Side-chain changes in a minibinder against an F420-dependent oxidoreductase

The target was a TIGR03619 family F420-dependent LLM class oxidoreductase from Actinomycetes.

Target sequence: MRLGLFGVNTDLCALDPRVAAEVVVAAEQSGWESAWTGEHYALPDPPVPASPARPDTPFLDPFVALGHLAGVTTSLLLGTGVTVVPVHQPVILAKQVASVDRISDGRFLFGIGVGYLEPEFRALGVSINDRGARTDEYLDALQALWTTSSVHYVGPRVAISGVTAEPRPVRPGGPPLHVGGAAPAALRRTVLRAHGWYGWGVDPEQTAAIVTQLAELADNLDRPAELGRLEISVTPPARAALDASLVATYAEAGVDRLIVSPPGRVRRDREALLRFVRDTPAALR

Starting binder sequence: MKFYFLVETDDDFFIAFTESDKPLTEEQRKEIEKQIKYFKFKGYEVKSLEEAKKLIEKLKEERKNR

A model of the two together, with the target as the first chain:
Amino acid sequence: MRLGLFGVNTDLCALDPRVAAEVVVAAEQSGWESAWTGEHYALPDPPVPASPARPDTPFLDPFVALGHLAGVTTSLLLGTGVTVVPVHQPVILAKQVASVDRISDGRFLFGIGVGYLEPEFRALGVSINDRGARTDEYLDALQALWTTSSVHYVGPRVAISGVTAEPRPVRPGGPPLHVGGAAPAALRRTVLRAHGWYGWGVDPEQTAAIVTQLAELADNLDRPAELGRLEISVTPPARAALDASLVATYAEAGVDRLIVSPPGRVRRDREALLRFVRDTPAALR
Amino acid sequence: MKFYFLVETDDDFFIAFTESDKPLTEEQRKEIEKQIKYFKFKGYEVKSLEEAKKLIEKLKEERKNR
């Protein structure tokens, strides 16, 4: 089981980036495979039922944060968990992804989703209603920007012509793509486009069911062979008691990576967070 | 009309709001519960901000006594 650390751009790590640097250096030294950002540009205030956190929860921009953390690590993989693709301008997003990938020398894992938080979409000037179709179109635009010169891409929502975007990502065609979401369209997107799937807040039984659905879809939709074996990453439910037994249960369900989110109280205390990072890999063995 | 939901995360709380011109239907309540449970949070419908604050204190005291 590979371990990822979630939230390296939130709470205290957002407020004091020197703490974020200490955390990822400790993670790299303590048996973590990867570190992951969350994404919220603005949170509803007052909160709505779909709110993931208090409105005043600090989040650094994920690409800015990962650019910094890439510069202070050498082997730790770095991921977005996840980028809400439809709220980003695709030419700017292509540059941000290529930049983090280059700064990290190919250690970037591009985790994406379609989003869910309507007030945030509204604040960003994007309709939530077509987020799936918009995501698919934007992913195609990113491929064009990363793989061709004097780009010509015209879709229903995006028209790009007569430009070249350098540098390209280290990996030809872009960093490994990990798709989030369990809706039918998200699972189809995973099978047809992605190197991995990222489940948030799913238990082992739910994970096993989704892995079965993904396998069936891969057969039915003729998953491109070049995408390889689908990599399964999961963040356990917020209240799960994570121990070595539960890790083994996730492994039996088909999980390749557990992306662990420290408790909120831990994320807000430097010493508690460093202790969590140093101790958790050994405790989960 | 404002409708209040106390949301309990791993170790914190916040009060979520929604507005409607009419009382919430059972279907609307189920959708709200689904939104809260997406992150595996616990949700509690409350009648007011004051009731939410009292419930937070009660839940914190219950955690303290565990």

All structures and outcomes here are computed predictions, plausible but untested by experiment.

1. The first variant carried Gln35→His in the binder's first helix, where glutamine rested against the target's Pro49 and Ala50. Predicted affinity fell sharply, and the starting design remained the current lead. The variant could not be placed reliably on the target, perhaps because a rigid ring fitted this loop less easily than a flexible chain.

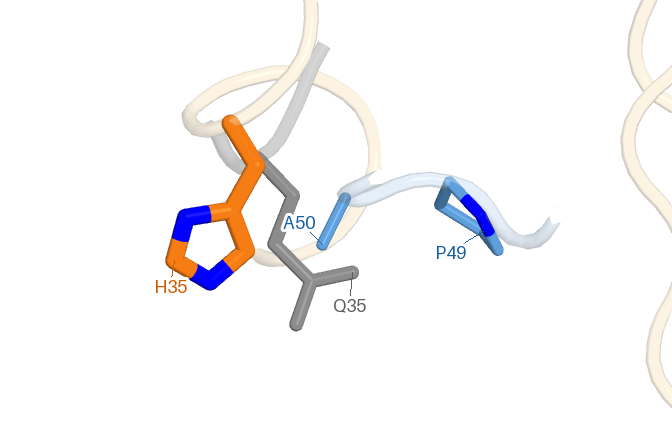
Gln35→His near target Pro49 and Ala50, with the variant laid onto the earlier pose, the old side chain gray, the new one orange and target residues blue. Each close-up shows one of several predicted models, with close polar atoms joined by dashes; a bond that most other predictions lack is treated as absent in the text.

2. Arg63→Asp reversed a charge in the binder's second helix, where arginine lay near the target's likewise positive Arg239. Predicted affinity increased, making this the current lead. Asp63 had no lasting contact with the target, but binder Asp10 gained a backbone hydrogen bond to Arg239. Relief of charge repulsion may have helped.

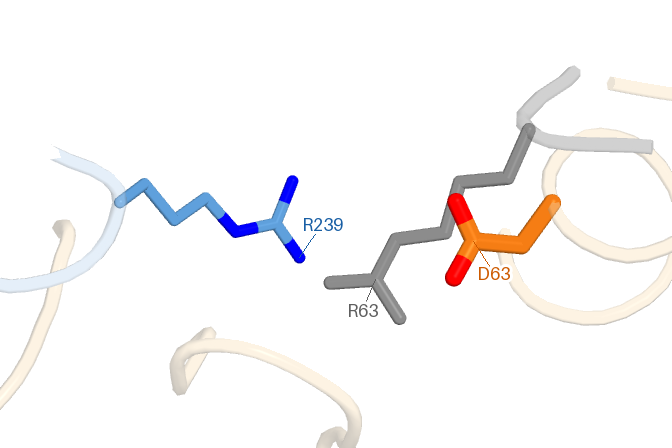
Arg63→Asp, shown with target Arg239.

3. Gln35→Phe put an aromatic ring in place of the glutamine, which in the current lead touched target Ala50. The calculation strongly disfavored it. As with histidine, no dependable binding arrangement emerged, suggesting that there was little room for a ring here.

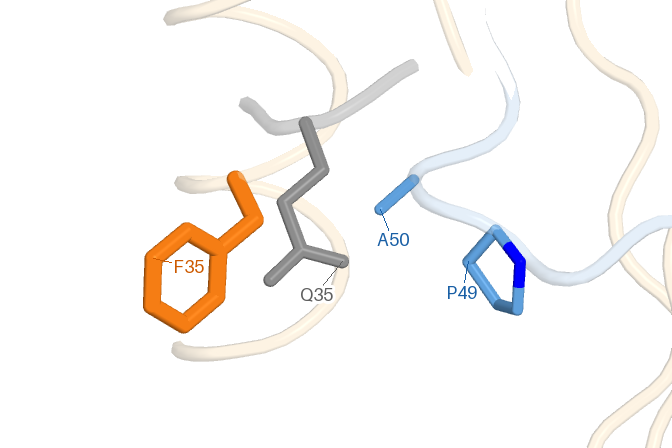
Gln35→Phe beside target Pro49 and Ala50.

4. Glu8→Arg, Asp11→Pro and Lys60→Arg came together. In the binder's first strand, Glu8 formed a salt bridge with target Arg239. The loop residue Asp11 hydrogen-bonded to the backbone of target Arg265 and paired with Arg268, while Lys60 sat near target Arg54. Predicted affinity dropped steeply, and the binder's position became uncertain. Removing two acids that faced arginines was a plausible cause, though no mutation was tested alone.

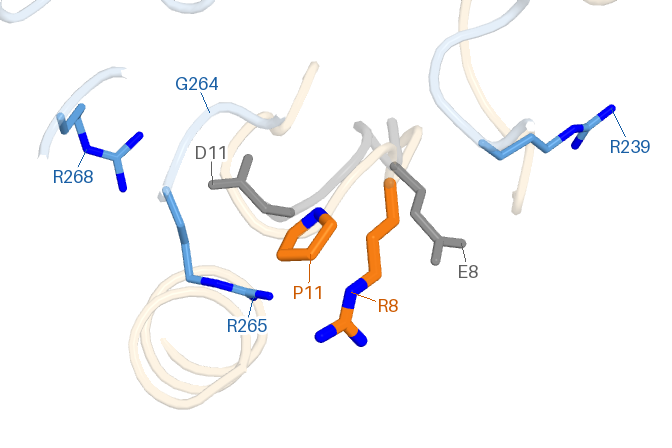
Asp11→Pro and Glu8→Arg with target Arg239, Gly264, Arg265 and Arg268.

5. Ile15→Tyr, Ile32→Tyr and Gln35→Phe introduced three aromatic side chains. The old residues had, respectively, grazed the target's Pro47, leaned on Pro49 and touched Ala50. This variant was heavily disfavored and gave no trustworthy complex. Phe35 had done the same by itself, so the effect of the tyrosines remained unknown.

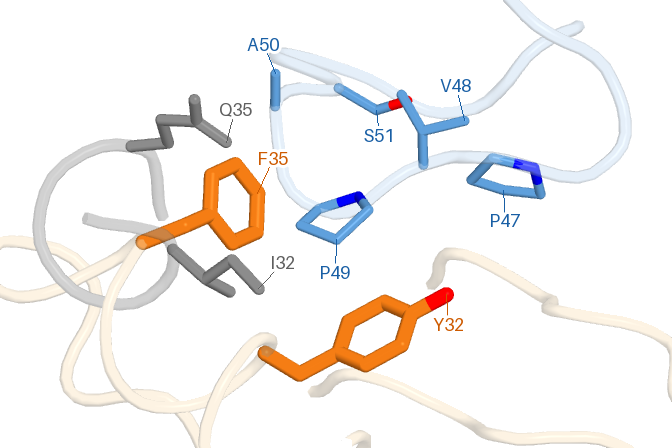
Gln35→Phe and Ile32→Tyr along the target loop from Pro47 to Ser51.

6. Phe17→Glu changed the binder's second strand, where phenylalanine lay against target Pro46 and shared a backbone hydrogen bond with Pro47. The calculation favored the variant, which became the current lead. Glu17 kept both contacts, so neither required the ring. Binder Lys60 also no longer sat near target Arg54, but the contacts offered no firm explanation for the gain.

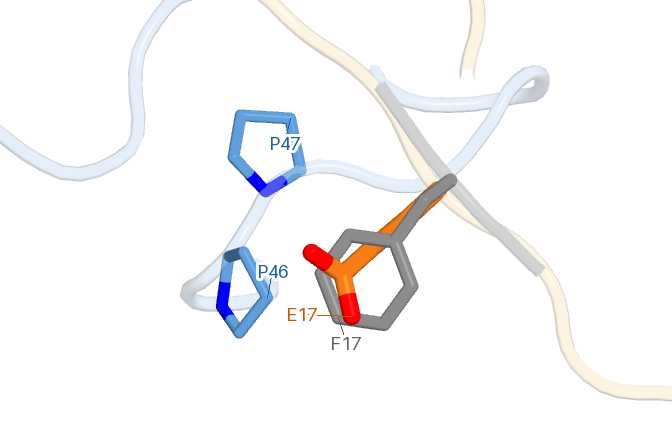
Phe17→Glu beside target Pro46 and Pro47.

7. Ile15→Val shortened a second-strand residue that only brushed target Pro47. Predicted affinity was essentially unchanged, and Ile15 stayed. Valine made the same marginal contact, so the missing methyl group probably mattered little. Binder Lys60 was again near target Arg54, hinting that this repulsion was minor.

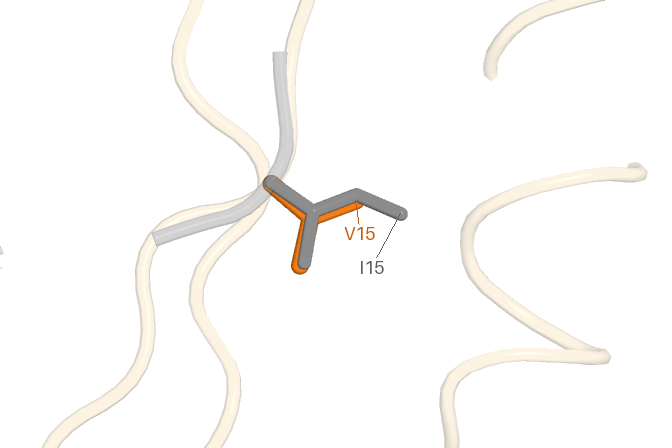
Ile15→Val, with no target residue close enough to draw.

8. This variant combined Tyr38→Gln, Lys40→Gly and Asp63→Arg. Tyr38, in the first helix, touched target Trp200 and made a backbone hydrogen bond to it. Lys40, in the following loop, hydrogen-bonded to the backbone of target Pro49 and Ser51 and rested on Pro52, while Asp63 had no steady partner. Predicted affinity rose, and all three mutations entered the current lead. Gln38 lightly touched the target around Tyr116 and Trp200, Gly40 skimmed target Pro237 to Arg239, and the restored Arg63 made no lasting contact. Glycine's small size and backbone freedom may have let the loop settle better, though this variant could not assign credit.

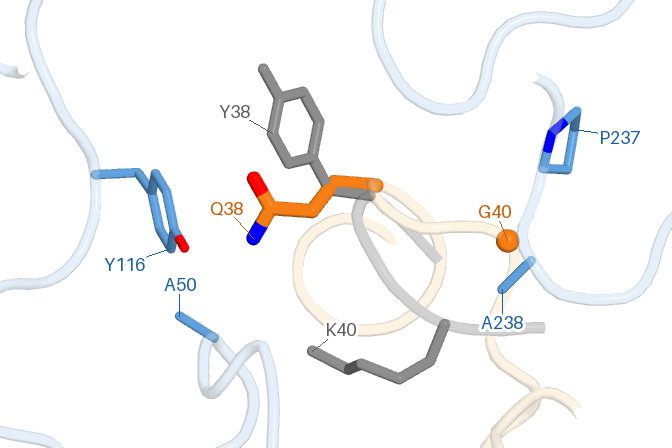
Lys40→Gly and Tyr38→Gln near target Ala50, Tyr116, Pro237 and Ala238, with the old binder laid onto the new pose.

9. Ala16→Leu, Gly40→Ile and Phe41→Asp were made together. Ala16 nestled against target Pro47, Val48 and Pro49, Gly40 grazed target Pro237 to Arg239, and Phe41 touched target Pro52 and Ala238. A large decrease in predicted affinity followed, with no reliable placement of the binder. Crowding at the two small residues and loss of the nonpolar ring could each have contributed.

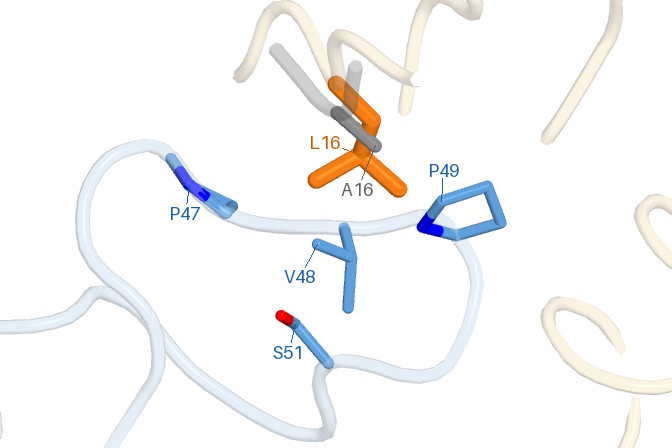
Ala16→Leu with target Pro47, Val48, Pro49 and Ser51.

10. Phe41→Glu alone replaced the ring that bridged target Pro52 and Ala238. It was strongly disfavored by the calculation. Glu41 gave up both contacts and formed a salt bridge with target Arg239, while binder Glu8 lost its own bridge to that arginine. The variant apparently sacrificed nonpolar packing while merely changing Arg239's partner.

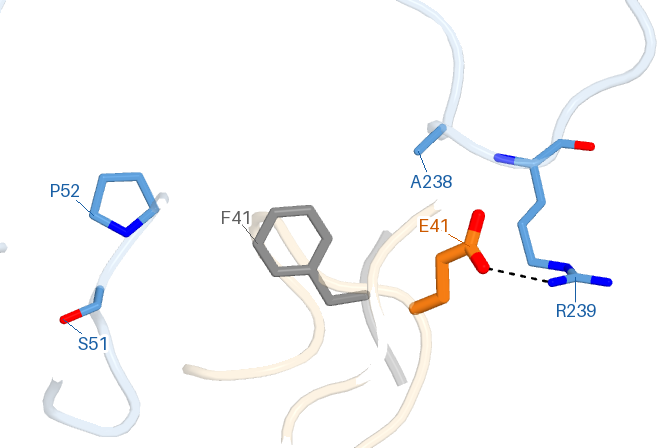
Phe41→Glu with target Ser51, Pro52, Ala238 and Arg239.

11. Lys53→Asn altered a second-helix residue with no persistent target contact. The calculation was indifferent, and the current lead kept lysine. Asn53 also found no partner, which probably explained the lack of effect.

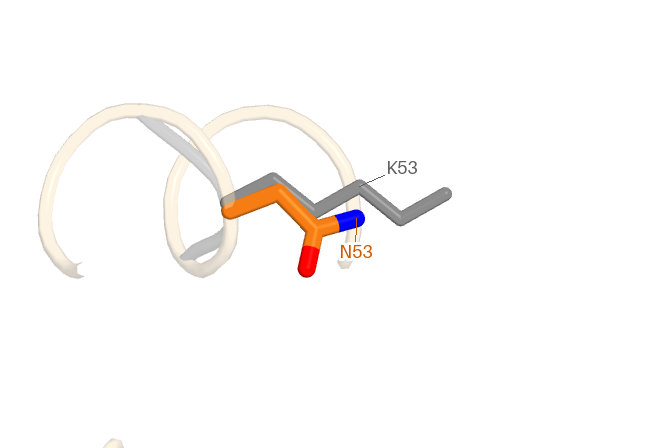
Lys53→Asn, with no target residue near enough to show.

12. Gly40→Lys restored the starting residue where glycine lightly touched target Pro237, Ala238 and Arg239. Predicted affinity decreased greatly. Lysine hydrogen-bonded to target Gln206 and leaned on Pro237, but binder Phe39 lost its backbone hydrogen bond with target Ala238. This isolated glycine's value in the current lead and suggested that loop shape mattered more than added side-chain contacts.

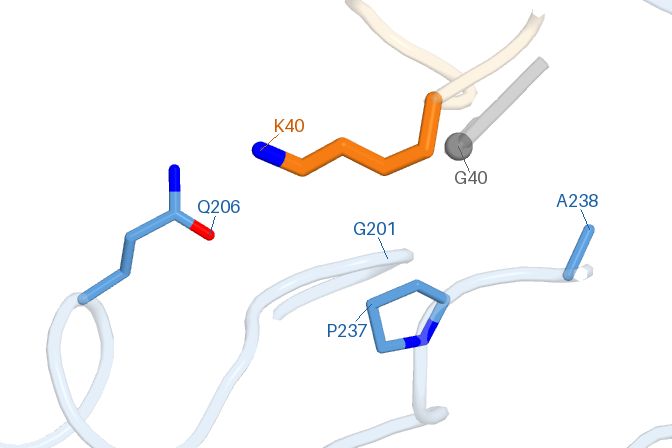
Gly40→Lys with target Gly201, Gln206, Pro237 and Ala238.

13. Thr9→Ala was joined by two reversions, Glu17→Phe and Gln38→Tyr. Thr9 grazed target Arg239, Glu17 held target Pro46 and Pro47, and Gln38 brushed target Ala50, Tyr116, Trp200 and Gly201. The calculation disfavored the combination. Ala9 and Phe17 kept the old contacts, Tyr38 grazed only Trp200 and Gly201, and binder Thr18 lost its packing against target Pro49. The result fitted the earlier preference for Glu17 over phenylalanine without proving it the cause.

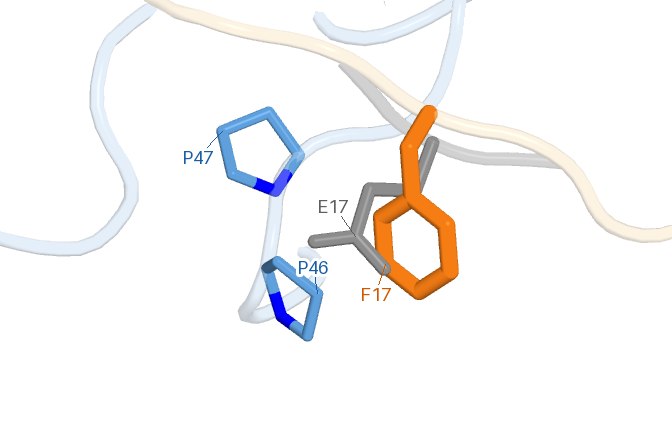
Glu17→Phe beside target Pro46 and Pro47.

14. Phe14→Val, Gln35→Ile and Gln38→Tyr formed the next variant. From the second strand, Phe14 spanned target Pro47, Ser51, Ala53 and Arg54. Gln35 lay on target Pro49 and Ala50, and Gln38 made only glancing contacts. Predicted affinity fell far below that of the current lead. Val14 reached only Pro47, whereas Ile35 kept both partners and Tyr38 settled against target Trp200. Losing the broad ring at position 14 seemed the likeliest cause, though it was not isolated.

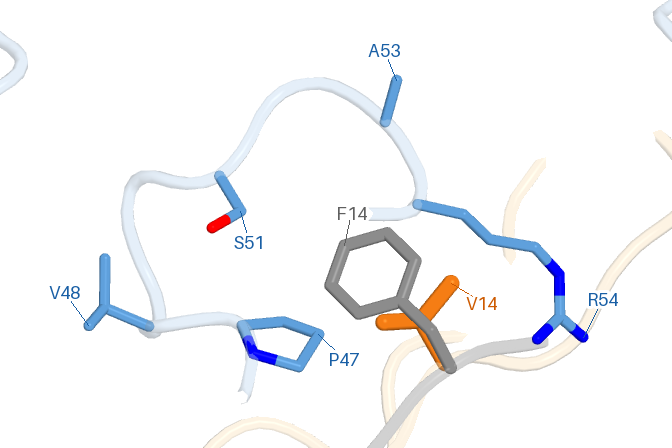
Phe14→Val with target Pro47, Val48, Ser51, Ala53 and Arg54.

15. Asp12→Phe, Ala16→Glu and Glu17→Lys changed the second strand and the loop before it. Asp12 formed a salt bridge with target Arg54, while Ala16 and Glu17 lined the target from Pro46 to Pro49. The calculation weighed heavily against this variant and found no convincing bound arrangement. The lost salt bridge and a charge forced against nonpolar residues at position 16 were both possible reasons.

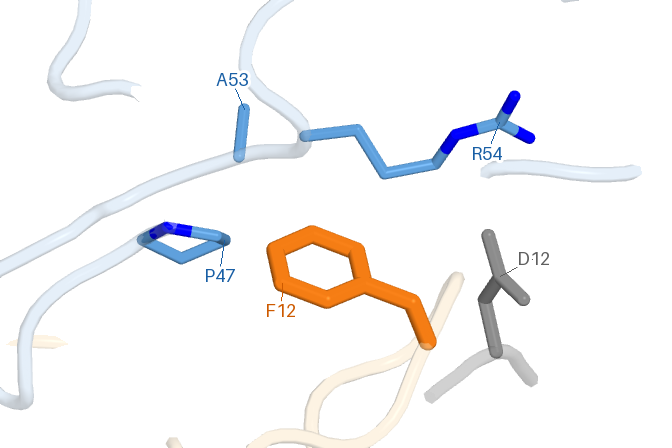
Asp12→Phe with target Pro47, Ala53 and Arg54.

16. Gly40→Val added a branched side chain where glycine skimmed target Pro237 to Arg239. The result was a steep loss of predicted affinity. Valine only grazed target Pro52 and Ala238, and binder Gln35 lost its packing against target Pro49. Since lysine had also been disfavored, the loop probably depended on glycine's compactness or flexibility.

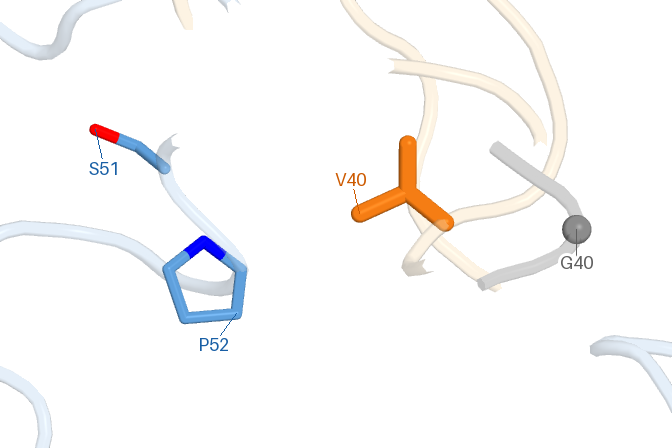
Gly40→Val near target Ser51 and Pro52, with the old binder laid onto the new pose.

17. Glu17→Leu removed the charge from the residue that touched target Pro46 and hydrogen-bonded to Pro47. Predicted affinity held about level, and Glu17 was retained. Leucine preserved both interactions, so glutamate's earlier advantage over phenylalanine probably owed more to losing the ring than to gaining a charge.

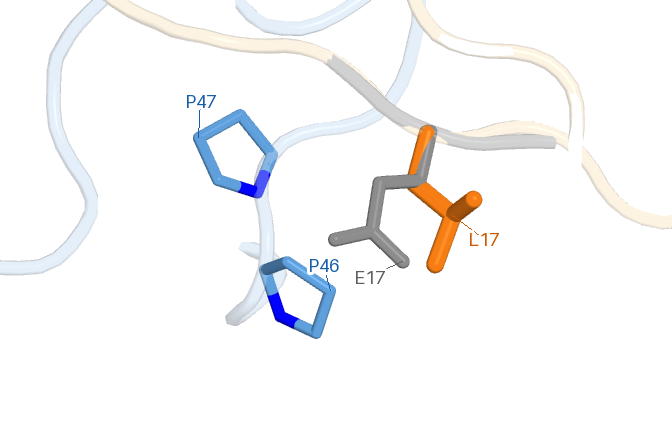
Glu17→Leu beside target Pro46 and Pro47.

The best design overall was variant 8, which the calculation strongly favored over the start. It carried Phe17→Glu, Tyr38→Gln and Lys40→Gly, with position 63 back at arginine.

Final binder sequence: MKFYFLVETDDDFFIAETESDKPLTEEQRKEIEKQIKQFGFKGYEVKSLEEAKKLIEKLKEERKNR

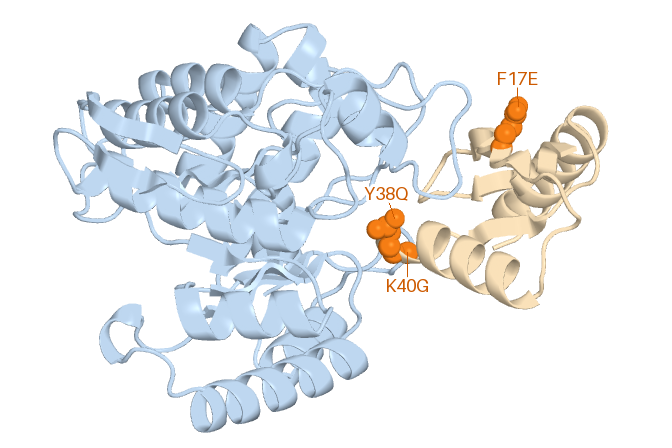
The final complex, with the target pale blue, the binder pale orange and side chains that differ from the start as orange spheres.

The predictions favor a binder that fits closely around the target's proline-rich loop from Pro46 to Arg54. In the binder's second strand, that appears to mean a broad aromatic residue at 14, a small one at 16, and backbone hydrogen bonds from 13 and 17, with glutamate or leucine serving at 17. Binder Thr18, Ile32, Gln35 and Ile36 surround target Pro49. Binder Phe39 and Phe41 cover target Pro52, with Phe39 also reaching target Tyr116 and Trp200, and glycine is preferred between them.

Acidic binder residues complete the modelled interface: Glu8 pairs with target Arg239, Asp12 pairs with target Arg54, and Asp10 and Asp11 hydrogen-bond to the target backbone at Gly264 and Arg265. The clearest things to avoid in the binder, according to the calculation, are histidine or phenylalanine at 35, lysine or valine at 40, and an acid at 41. Shrinking Phe14, enlarging Ala16 or removing the acids at 8, 11 and 12 also looks unfavorable, although that evidence comes only from combined mutations.